# Recognizing a Charged Helical Surface with an Antibody Fv

A surface that mixes charged and nonpolar side chains poses a double problem. A binder must cover the nonpolar parts while replacing the water it strips from the charges. The target here, an ArnR1-like winged helix-turn-helix domain-containing protein from the PVC group, presented such a surface. Structures and outcomes alike were computed, with each effect judged by comparing predicted interfaces, and nothing was measured.

Target sequence: MKKATTKDELFLIKLYELAVAKGGPEEEIDRYVIGRAIGQNNHGIDTIIKHLAQANFIKKCSDNCIYLTPHGIKLVEYLREERG

Starting antibody: VH: EVQLVESGPALVKPTQTLTLTCSFSGFPLDLNDFAVSWIRQPPGKALEWLALILSRNGKDYITYSSSLKTRLTISKDTSKSQVVLTMTNMDPVDTATYYCARPLKIGGVWLNELELWGRGTLVTVSS VL: QPVLTQPPSASGTPGQRVTISCSGSSSNFGRGMVSWYQQVPGTAPKLLIYGENQRPSGVPDRFSGSKSATSASLAISGLQSEDEADYYCAAHGGGLRSGVVFGGGTKLTVL

The predicted pose of the binder on its target:
Amino acid sequence: MKKATTKDELFLIKLYELAVAKGGPEEEIDRYVIGRAIGQNNHGIDTIIKHLAQANFIKKCSDNCIYLTPHGIKLVEYLREERG
Amino acid sequence: EVQLVESGPALVKPTQTLTLTCSFSGFPLDLNDFAVSWIRQPPGKALEWLALILSRNGKDYITYSSSLKTRLTISKDTSKSQVVLTMTNMDPVDTATYYCARPLKIGGVWLNELELWGRGTLVTVSS
Amino acid sequence: QPVLTQPPSASGTPGQRVTISCSGSSSNFGRGMVSWYQQVPGTAPKLLIYGENQRPSGVPDRFSGSKSATSASLAISGLQSEDEADYYCAAHGGGLRSGVVFGGGTKLTVL
Repeated sequence: MKKATTKDELFLIKLYELAVAKGGPEEEIDRYVIGRAIGQNNHGIDTIIKHLAQANFIKKCSDNCIYLTPHGIKLVEYLREERG
Repeated sequence: EVQLVESGPALVKPTQTLTLTCSFSGFPLDLNDFAVSWIRQPPGKALEWLALILSRNGKDYITYSSSLKTRLTISKDTSKSQVVLTMTNMDPVDTATYYCARPLKIGGVWLNELELWGRGTLVTVSS
Repeated sequence: QPVLTQPPSASGTPGQRVTISCSGSSSNFGRGMVSWYQQVPGTAPKLLIYGENQRPSGVPDRFSGSKSATSASLAISGLQSEDEADYYCAAHGGGLRSGVVFGGGTKLTVL
């Protein structure tokens, strides 16, 4: 039923987990920390971020930081409810 | 082609319960993947968001305006493939045009932005 | 609940660029998502801008949106007489159960 998680979805879920651990789902996280956690090299992470930012699920901030937008949080909450 | 149609009474007496329905024209409502929000607008005044019902992969999610949540109930009517809004204890200040609207869907996600609106139905609350 | 403040009115002449502001009173406004709606008198609202700065299919590119930590703006370039309408900003937070808050609206008059 809920099976193949895309790498974009895996990135969003990991971003959410790290953000919540830091203080809440809107917290800023270093993009390459996420990449290492999901087994993606820097080029792969940059591609994922380009896709997710274009869809307005994340925003970039200073340095290498990113954070979830309200749209991204909503998507991740769906994904978490479905993975059960 | 796809249209939302609000239906309900044009006139309600104070203290009565208002029941409104939102129907889909063009395609039947998919009870496992849909979203409908209700919004009202008193004559000459601003839009006010009321409620959202969202269903995805067999789970329902419901949210109400915090100021009105004790008076509102939103549900789906599985026998008629409609969404129903009930508002209790109506008062003349509740006179408004009531809209149902469908959120924008992007990347498999029903957003909060309201893409498709019904034309609205005026409900007057007067004795 | 956050309060969204808009100027009650705005005006311009055909061909001008007009901006309509939207500011939030909540400390969380900076991370909120903002959208814009157009309402021609006597009709239902129409979504103009979602996700702060994105246009739905069918909305001309002369409509644009932007947002900072404390405010959001709708810009209308090349103003046309049919742009005369009420304009509402709206904001929401994240999560499956987030509600929506509308601003008070701005009546745009095209002179």

Numbering runs sequentially along each chain, without a standard antibody scheme. In the starting model, the Fv lay against the target helix running through P70, H71, K74, E77, Y78, E81 and E82, and reached K59 on a nearby strand. Each variant was made from the working design, the best so far, and compared with it.

## The third loops along the helix

Given heavy-chain N112H, the model expected diminished binding. The asparagine, in CDR-H3, had hydrogen-bonded to target K74, whereas the variant yielded no reliable pose. Histidine is bulkier and lacks the side-chain oxygen that a lysine readily bonds to, which may explain the loss. Asparagine stayed.

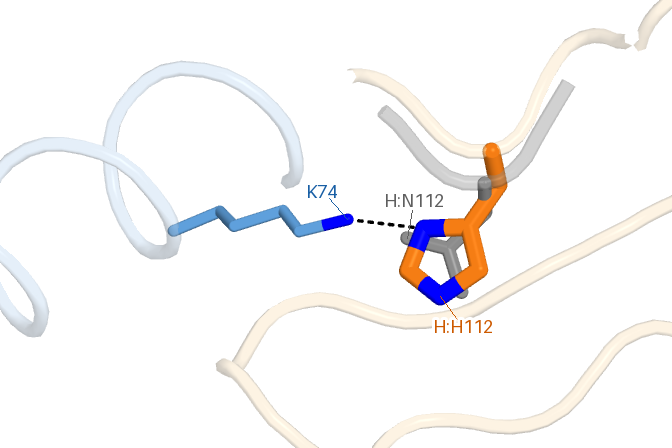
Heavy-chain N112H beside target K74, with the old side chain in gray, the new one in orange and target residues in blue. In every panel, a dashed line is a polar contact in that particular model; some don't hold up in repeat predictions, and the text doesn't count them.

Light-chain G94Y impaired predicted binding. This CDR-L3 glycine had only grazed target P70 and I73, and the tyrosine variant could not be placed with confidence. A residue with little contact may still have no room to grow, and the ring plausibly crowded the helix. The swap was dropped.

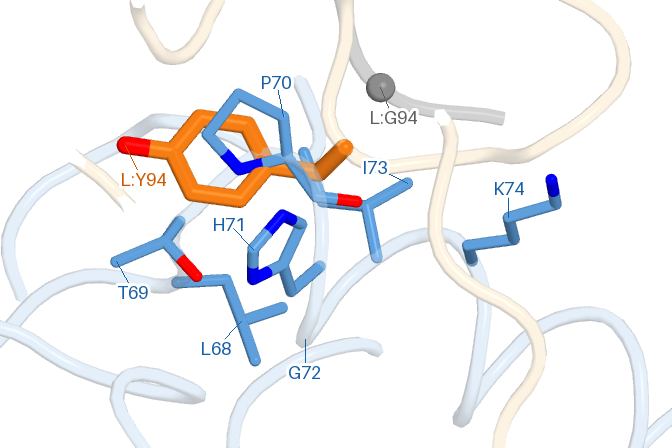
Light-chain G94Y, laid onto the earlier design's pose, with target residues L68 through K74.

## CDR-L2 and the edge of the site

Owing to light-chain Q54K, the modelled complex strengthened. The glutamine had scarcely reached target N56, while the lysine packed against it. Its longer, flexible side chain probably spanned the gap better. Although heavy-chain K59 lost its salt bridge to target E81, the variant became the working design.

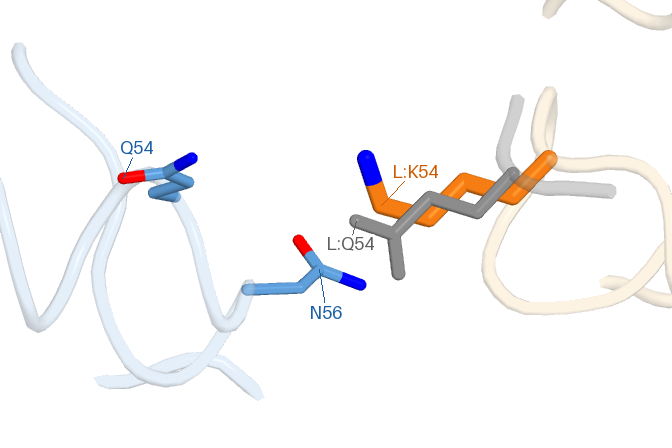
Light-chain Q54K with target Q54 and N56.

After heavy-chain L114F and light-chain E52D, the antibody was predicted to bind much more loosely. Heavy-chain L114, in CDR-H3, had made no steady target contact, but light-chain E52 had formed a salt bridge with target K59. No trustworthy pose emerged for the pair. Aspartate may have been too short for the bridge, or phenylalanine may have disturbed the loop. The two effects could not be separated, and neither swap was kept.

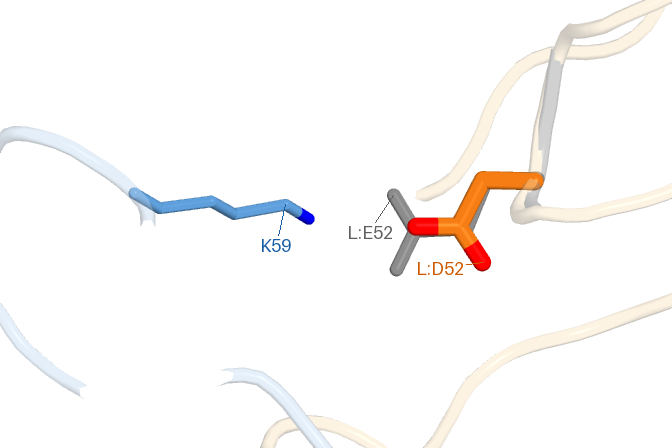
Light-chain E52D, laid onto the earlier design's pose, with target K59.

## The flanks near F57 and P70

The predicted interface after heavy-chain G107L and light-chain G32R was far more stable. In CDR-H3, leucine packed on target F57, which glycine had merely brushed, and covering an aromatic ring with a nonpolar side chain is a plausible source of gain. In CDR-L1, arginine made as little contact with target P70 as glycine had, but its neighbor R31 gained a hydrogen bond to the backbone of target E26.

Elsewhere, the heavy-chain W110 backbone bonded to target Y78, and heavy-chain K59 traded a backbone hydrogen bond with target E81 for the salt bridge. Some packing by heavy-chain Y61 and V109 was lost. Both swaps entered the working design, and neither could be credited alone.

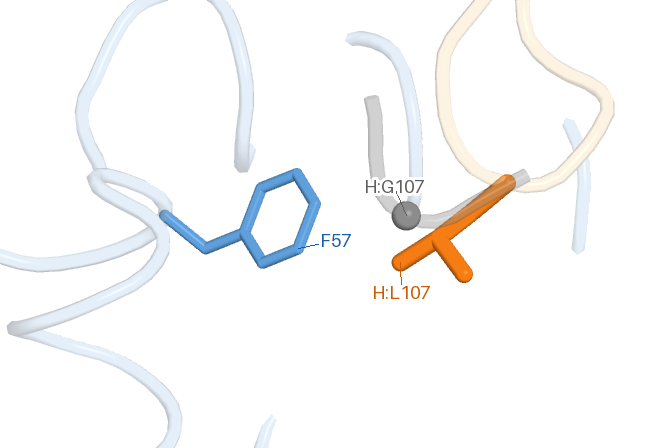
Heavy-chain G107L with target F57.

The variant carrying heavy-chain F34L showed about the same predicted affinity. Neither residue at this CDR-H1 position made steady contact with the target, so the smaller side chain had no evident interaction to alter. Phenylalanine was retained.

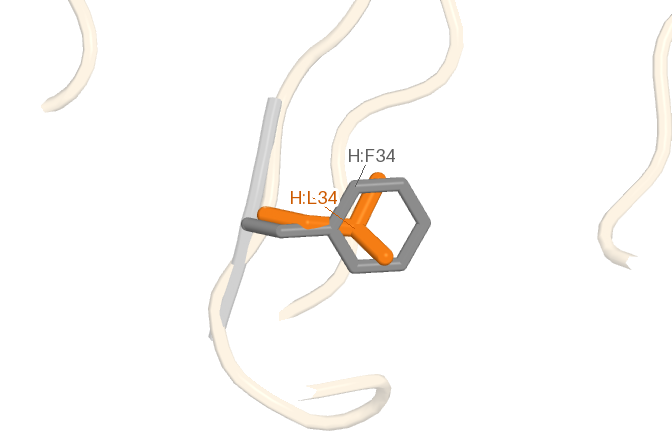
Heavy-chain F34L, with no target residue close enough to be drawn.

Given heavy-chain I106V, the model expected essentially unaltered binding. Although next to L107 in CDR-H3, neither isoleucine nor valine engaged the target consistently. The missing methyl group apparently mattered little, and the working design stood.

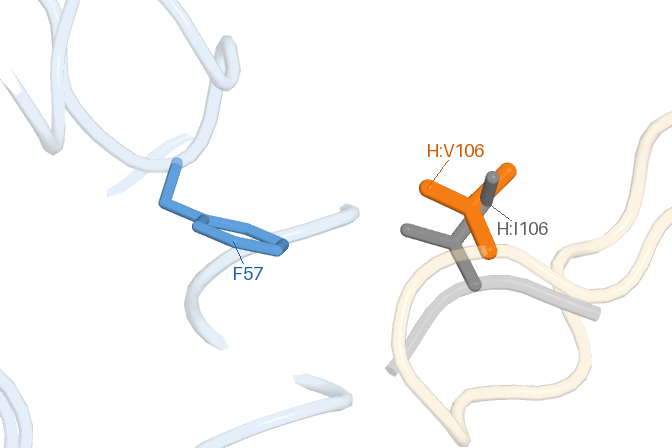
Heavy-chain I106V with target F57.

## The light-chain face

Light-chain E52Y severely impaired predicted binding. Tyrosine packed on target K59 where glutamate had formed a salt bridge. Light-chain R31 also lost its bond to the target E26 backbone, and light-chain M33 its packing on target T69. Contact with a ring seemed a poor substitute for an opposite charge. With the earlier aspartate variant, this suggested a need for both charge and reach, although only tyrosine was tested alone. Glutamate stayed.

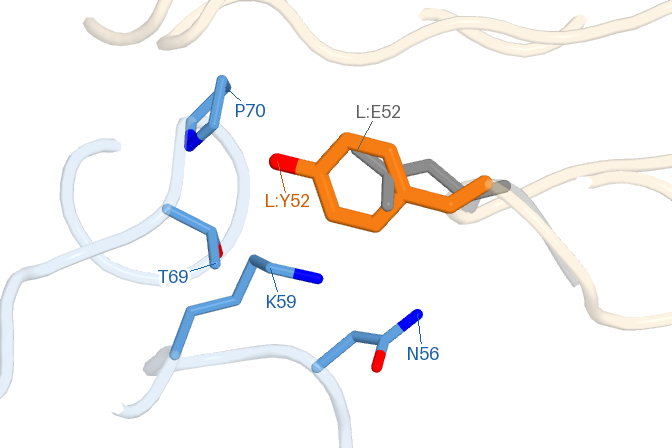
Light-chain E52Y with target N56, K59, T69 and P70.

Owing to light-chain R32L, the modelled complex weakened. Leucine, like arginine, only skimmed target P70, so the direct contacts did not explain the result. Farther away, heavy-chain Y61 regained packing on target Y78, but heavy-chain W110 and light-chain G51 lost their backbone hydrogen bonds to target Y78 and N56, respectively. Arginine was kept.

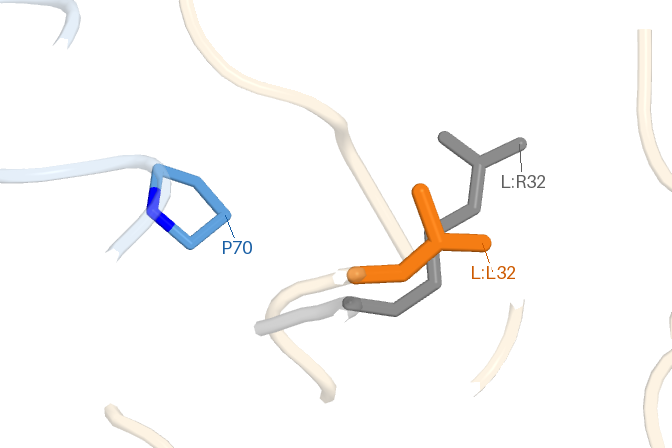
Light-chain R32L with target P70.

After light-chain G95V, the antibody was expected to bind far more loosely. The CDR-L3 glycine had lain lightly against target P70, I73, K74 and E77. Valine slipped away from P70 and packed no better on the rest. Losses spread to the heavy-chain W110 backbone bond with target K74 and the heavy-chain K59 salt bridge with target E81. As at position 94, glycine probably allowed a close approach or a backbone shape that a larger residue could not. The swap was discarded.

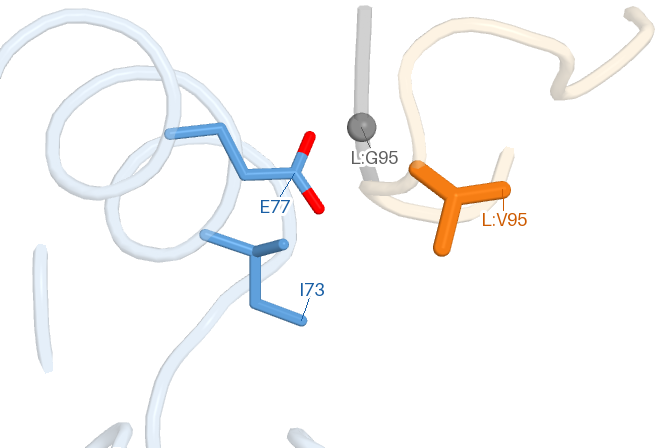
Light-chain G95V with target I73 and E77.

## Around K74 and the neighboring loops

The modelled interface after heavy-chain N112V and light-chain L96P was much less stable. Valine packed on target K74 but could not replace asparagine's hydrogen bond. In CDR-L3, leucine had packed on target K74, E77 and Y78 and bonded to E77 through its backbone, whereas proline hardly met E77. Proline has no backbone NH to donate and restricts loop shape. Heavy-chain W110 also lost its backbone bonds to target K74 and Y78. Either swap could have contributed, and both were set aside.

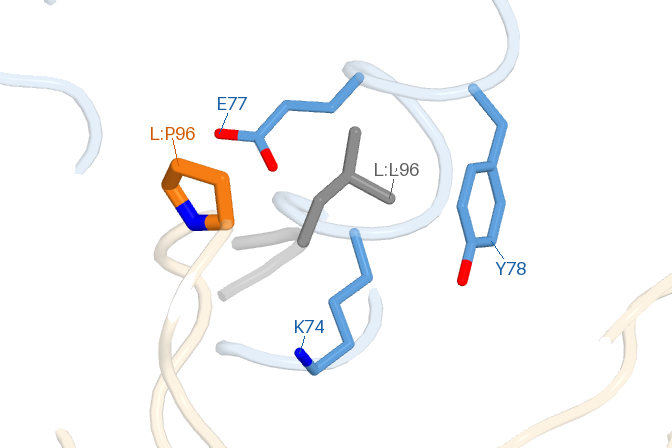
Light-chain L96P with target K74, E77 and Y78.

The variant combining heavy-chain K59N and N112Q showed a loss of predicted affinity. In CDR-H2, the shorter, neutral asparagine gave up the salt bridge with target E81 and only grazed E82. Glutamine preserved the hydrogen bond to target K74, although heavy-chain W110 lost its backbone bond to target Y78. The missing charge pair was a possible cause, as was the extra length at position 112. The working design was unchanged.

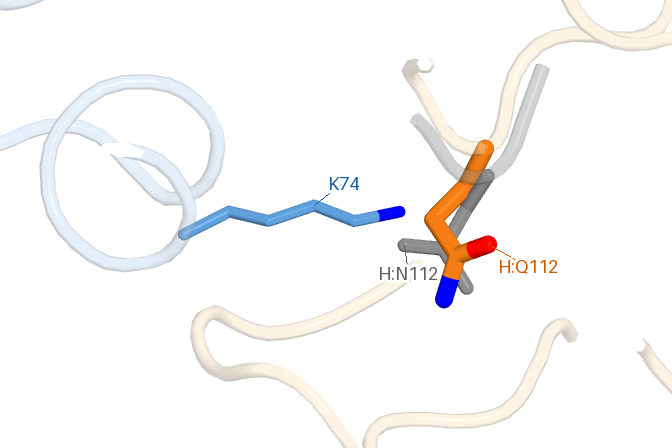
Heavy-chain N112Q with target K74.

Given light-chain R32F, the model expected diminished binding. The ring made no more of target P70 than arginine had. Neighboring light-chain R31 lost its bond to the target E26 backbone and its salt bridge with E28. As with leucine here, the heavy-chain W110 bond to target Y78 disappeared. Arginine, which was retained, may therefore have acted indirectly on how the loops sat.

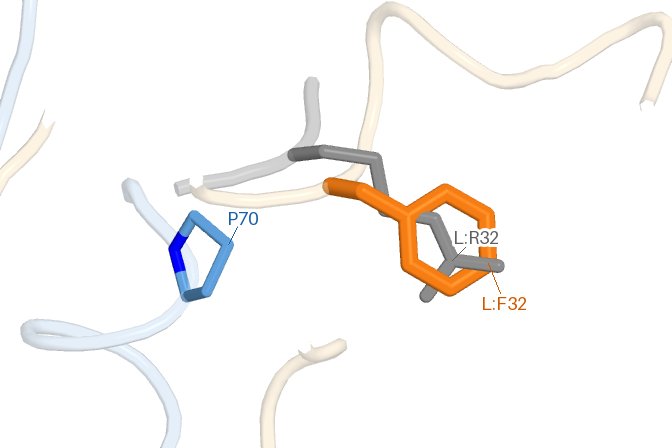
Light-chain R32F with target P70.

Heavy-chain P103G together with N112D improved predicted binding. Position 103 in CDR-H3 had no steady target contact before or after. Aspartate packed on target K74 and replaced the neutral hydrogen bond with a salt bridge, adding an opposite charge at almost the same size.

Heavy-chain L107 gained packing on target A55, V109 on F57 and Y61 on Y78, while the heavy-chain W110 backbone bond to target K74 was among the losses. Glycine may have let the loop resettle, so the gain could not be assigned to aspartate alone. Both swaps joined the working design.

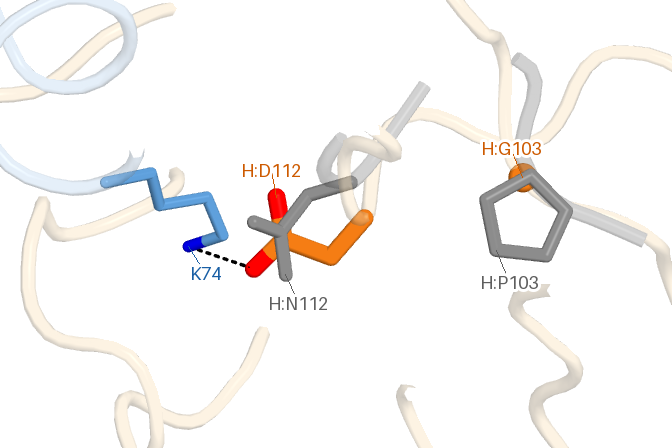
Heavy-chain N112D and P103G with target K74.

Owing to heavy-chain D112N and light-chain L96F, the predicted complex weakened. The salt bridge to target K74 reverted to a hydrogen bond. Phenylalanine kept the backbone bond to target E77 and the packing on E77 and Y78, but lost leucine's packing on K74. In CDR-H2, R56 took over the salt bridge to target E81 from K59. Both swaps loosened the hold on K74, a plausible cause that singled out neither, and they were not adopted.

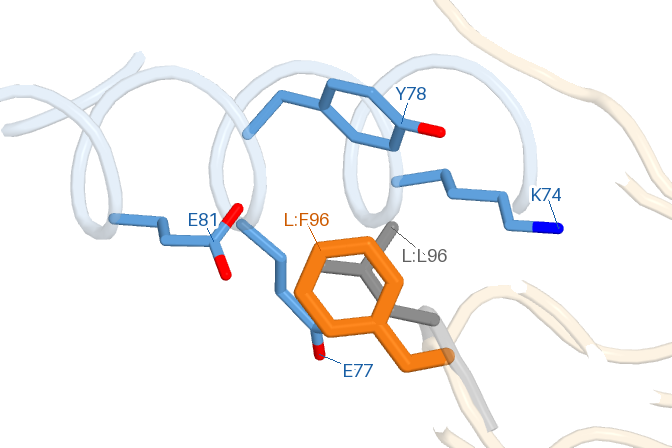
Light-chain L96F with target K74, E77, Y78 and E81.

## The assembled interface

The best design carried heavy-chain P103G, G107L and N112D with light-chain G32R and Q54K. Its predicted binding was far better than that of the start, and its interface was modelled with moderate confidence.

Final antibody: VH: EVQLVESGPALVKPTQTLTLTCSFSGFPLDLNDFAVSWIRQPPGKALEWLALILSRNGKDYITYSSSLKTRLTISKDTSKSQVVLTMTNMDPVDTATYYCARGLKILGVWLDELELWGRGTLVTVSS VL: QPVLTQPPSASGTPGQRVTISCSGSSSNFGRRMVSWYQQVPGTAPKLLIYGENKRPSGVPDRFSGSKSATSASLAISGLQSEDEADYYCAAHGGGLRSGVVFGGGTKLTVL

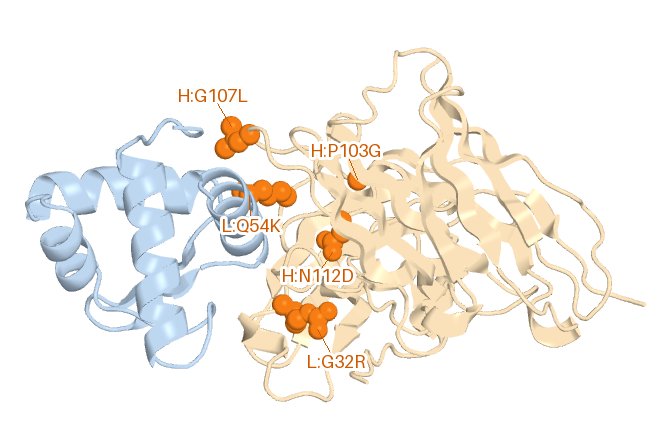
The final complex, with the target in pale blue, the binder in pale orange and side chains that differ from the start as orange spheres.

The predictions favored a binder organized around target K74, with a short carboxylate at heavy-chain 112 and the backbone of light-chain glycines 93 to 95 hydrogen-bonding to it. Target K59 was best met by glutamate at light-chain 52, and N56 by lysine at light-chain 54. Heavy-chain K59 and R56 paired with target E81 and E82, while heavy-chain L111 and E113 met H71.

Nonpolar side chains suited the target's A55, F57, L75 and Y78, covered by heavy-chain L107, V109 and Y61 and light-chain L96. Arginine was preferred at light-chain 32 despite little direct contact, and conservative swaps at heavy-chain 34 and 106 made little difference. The predictions argued against bulk at light-chain 94 and 95, nonpolar residues at light-chain 32, rings at light-chain 52 or heavy-chain 112 and, less certainly, proline at light-chain 96.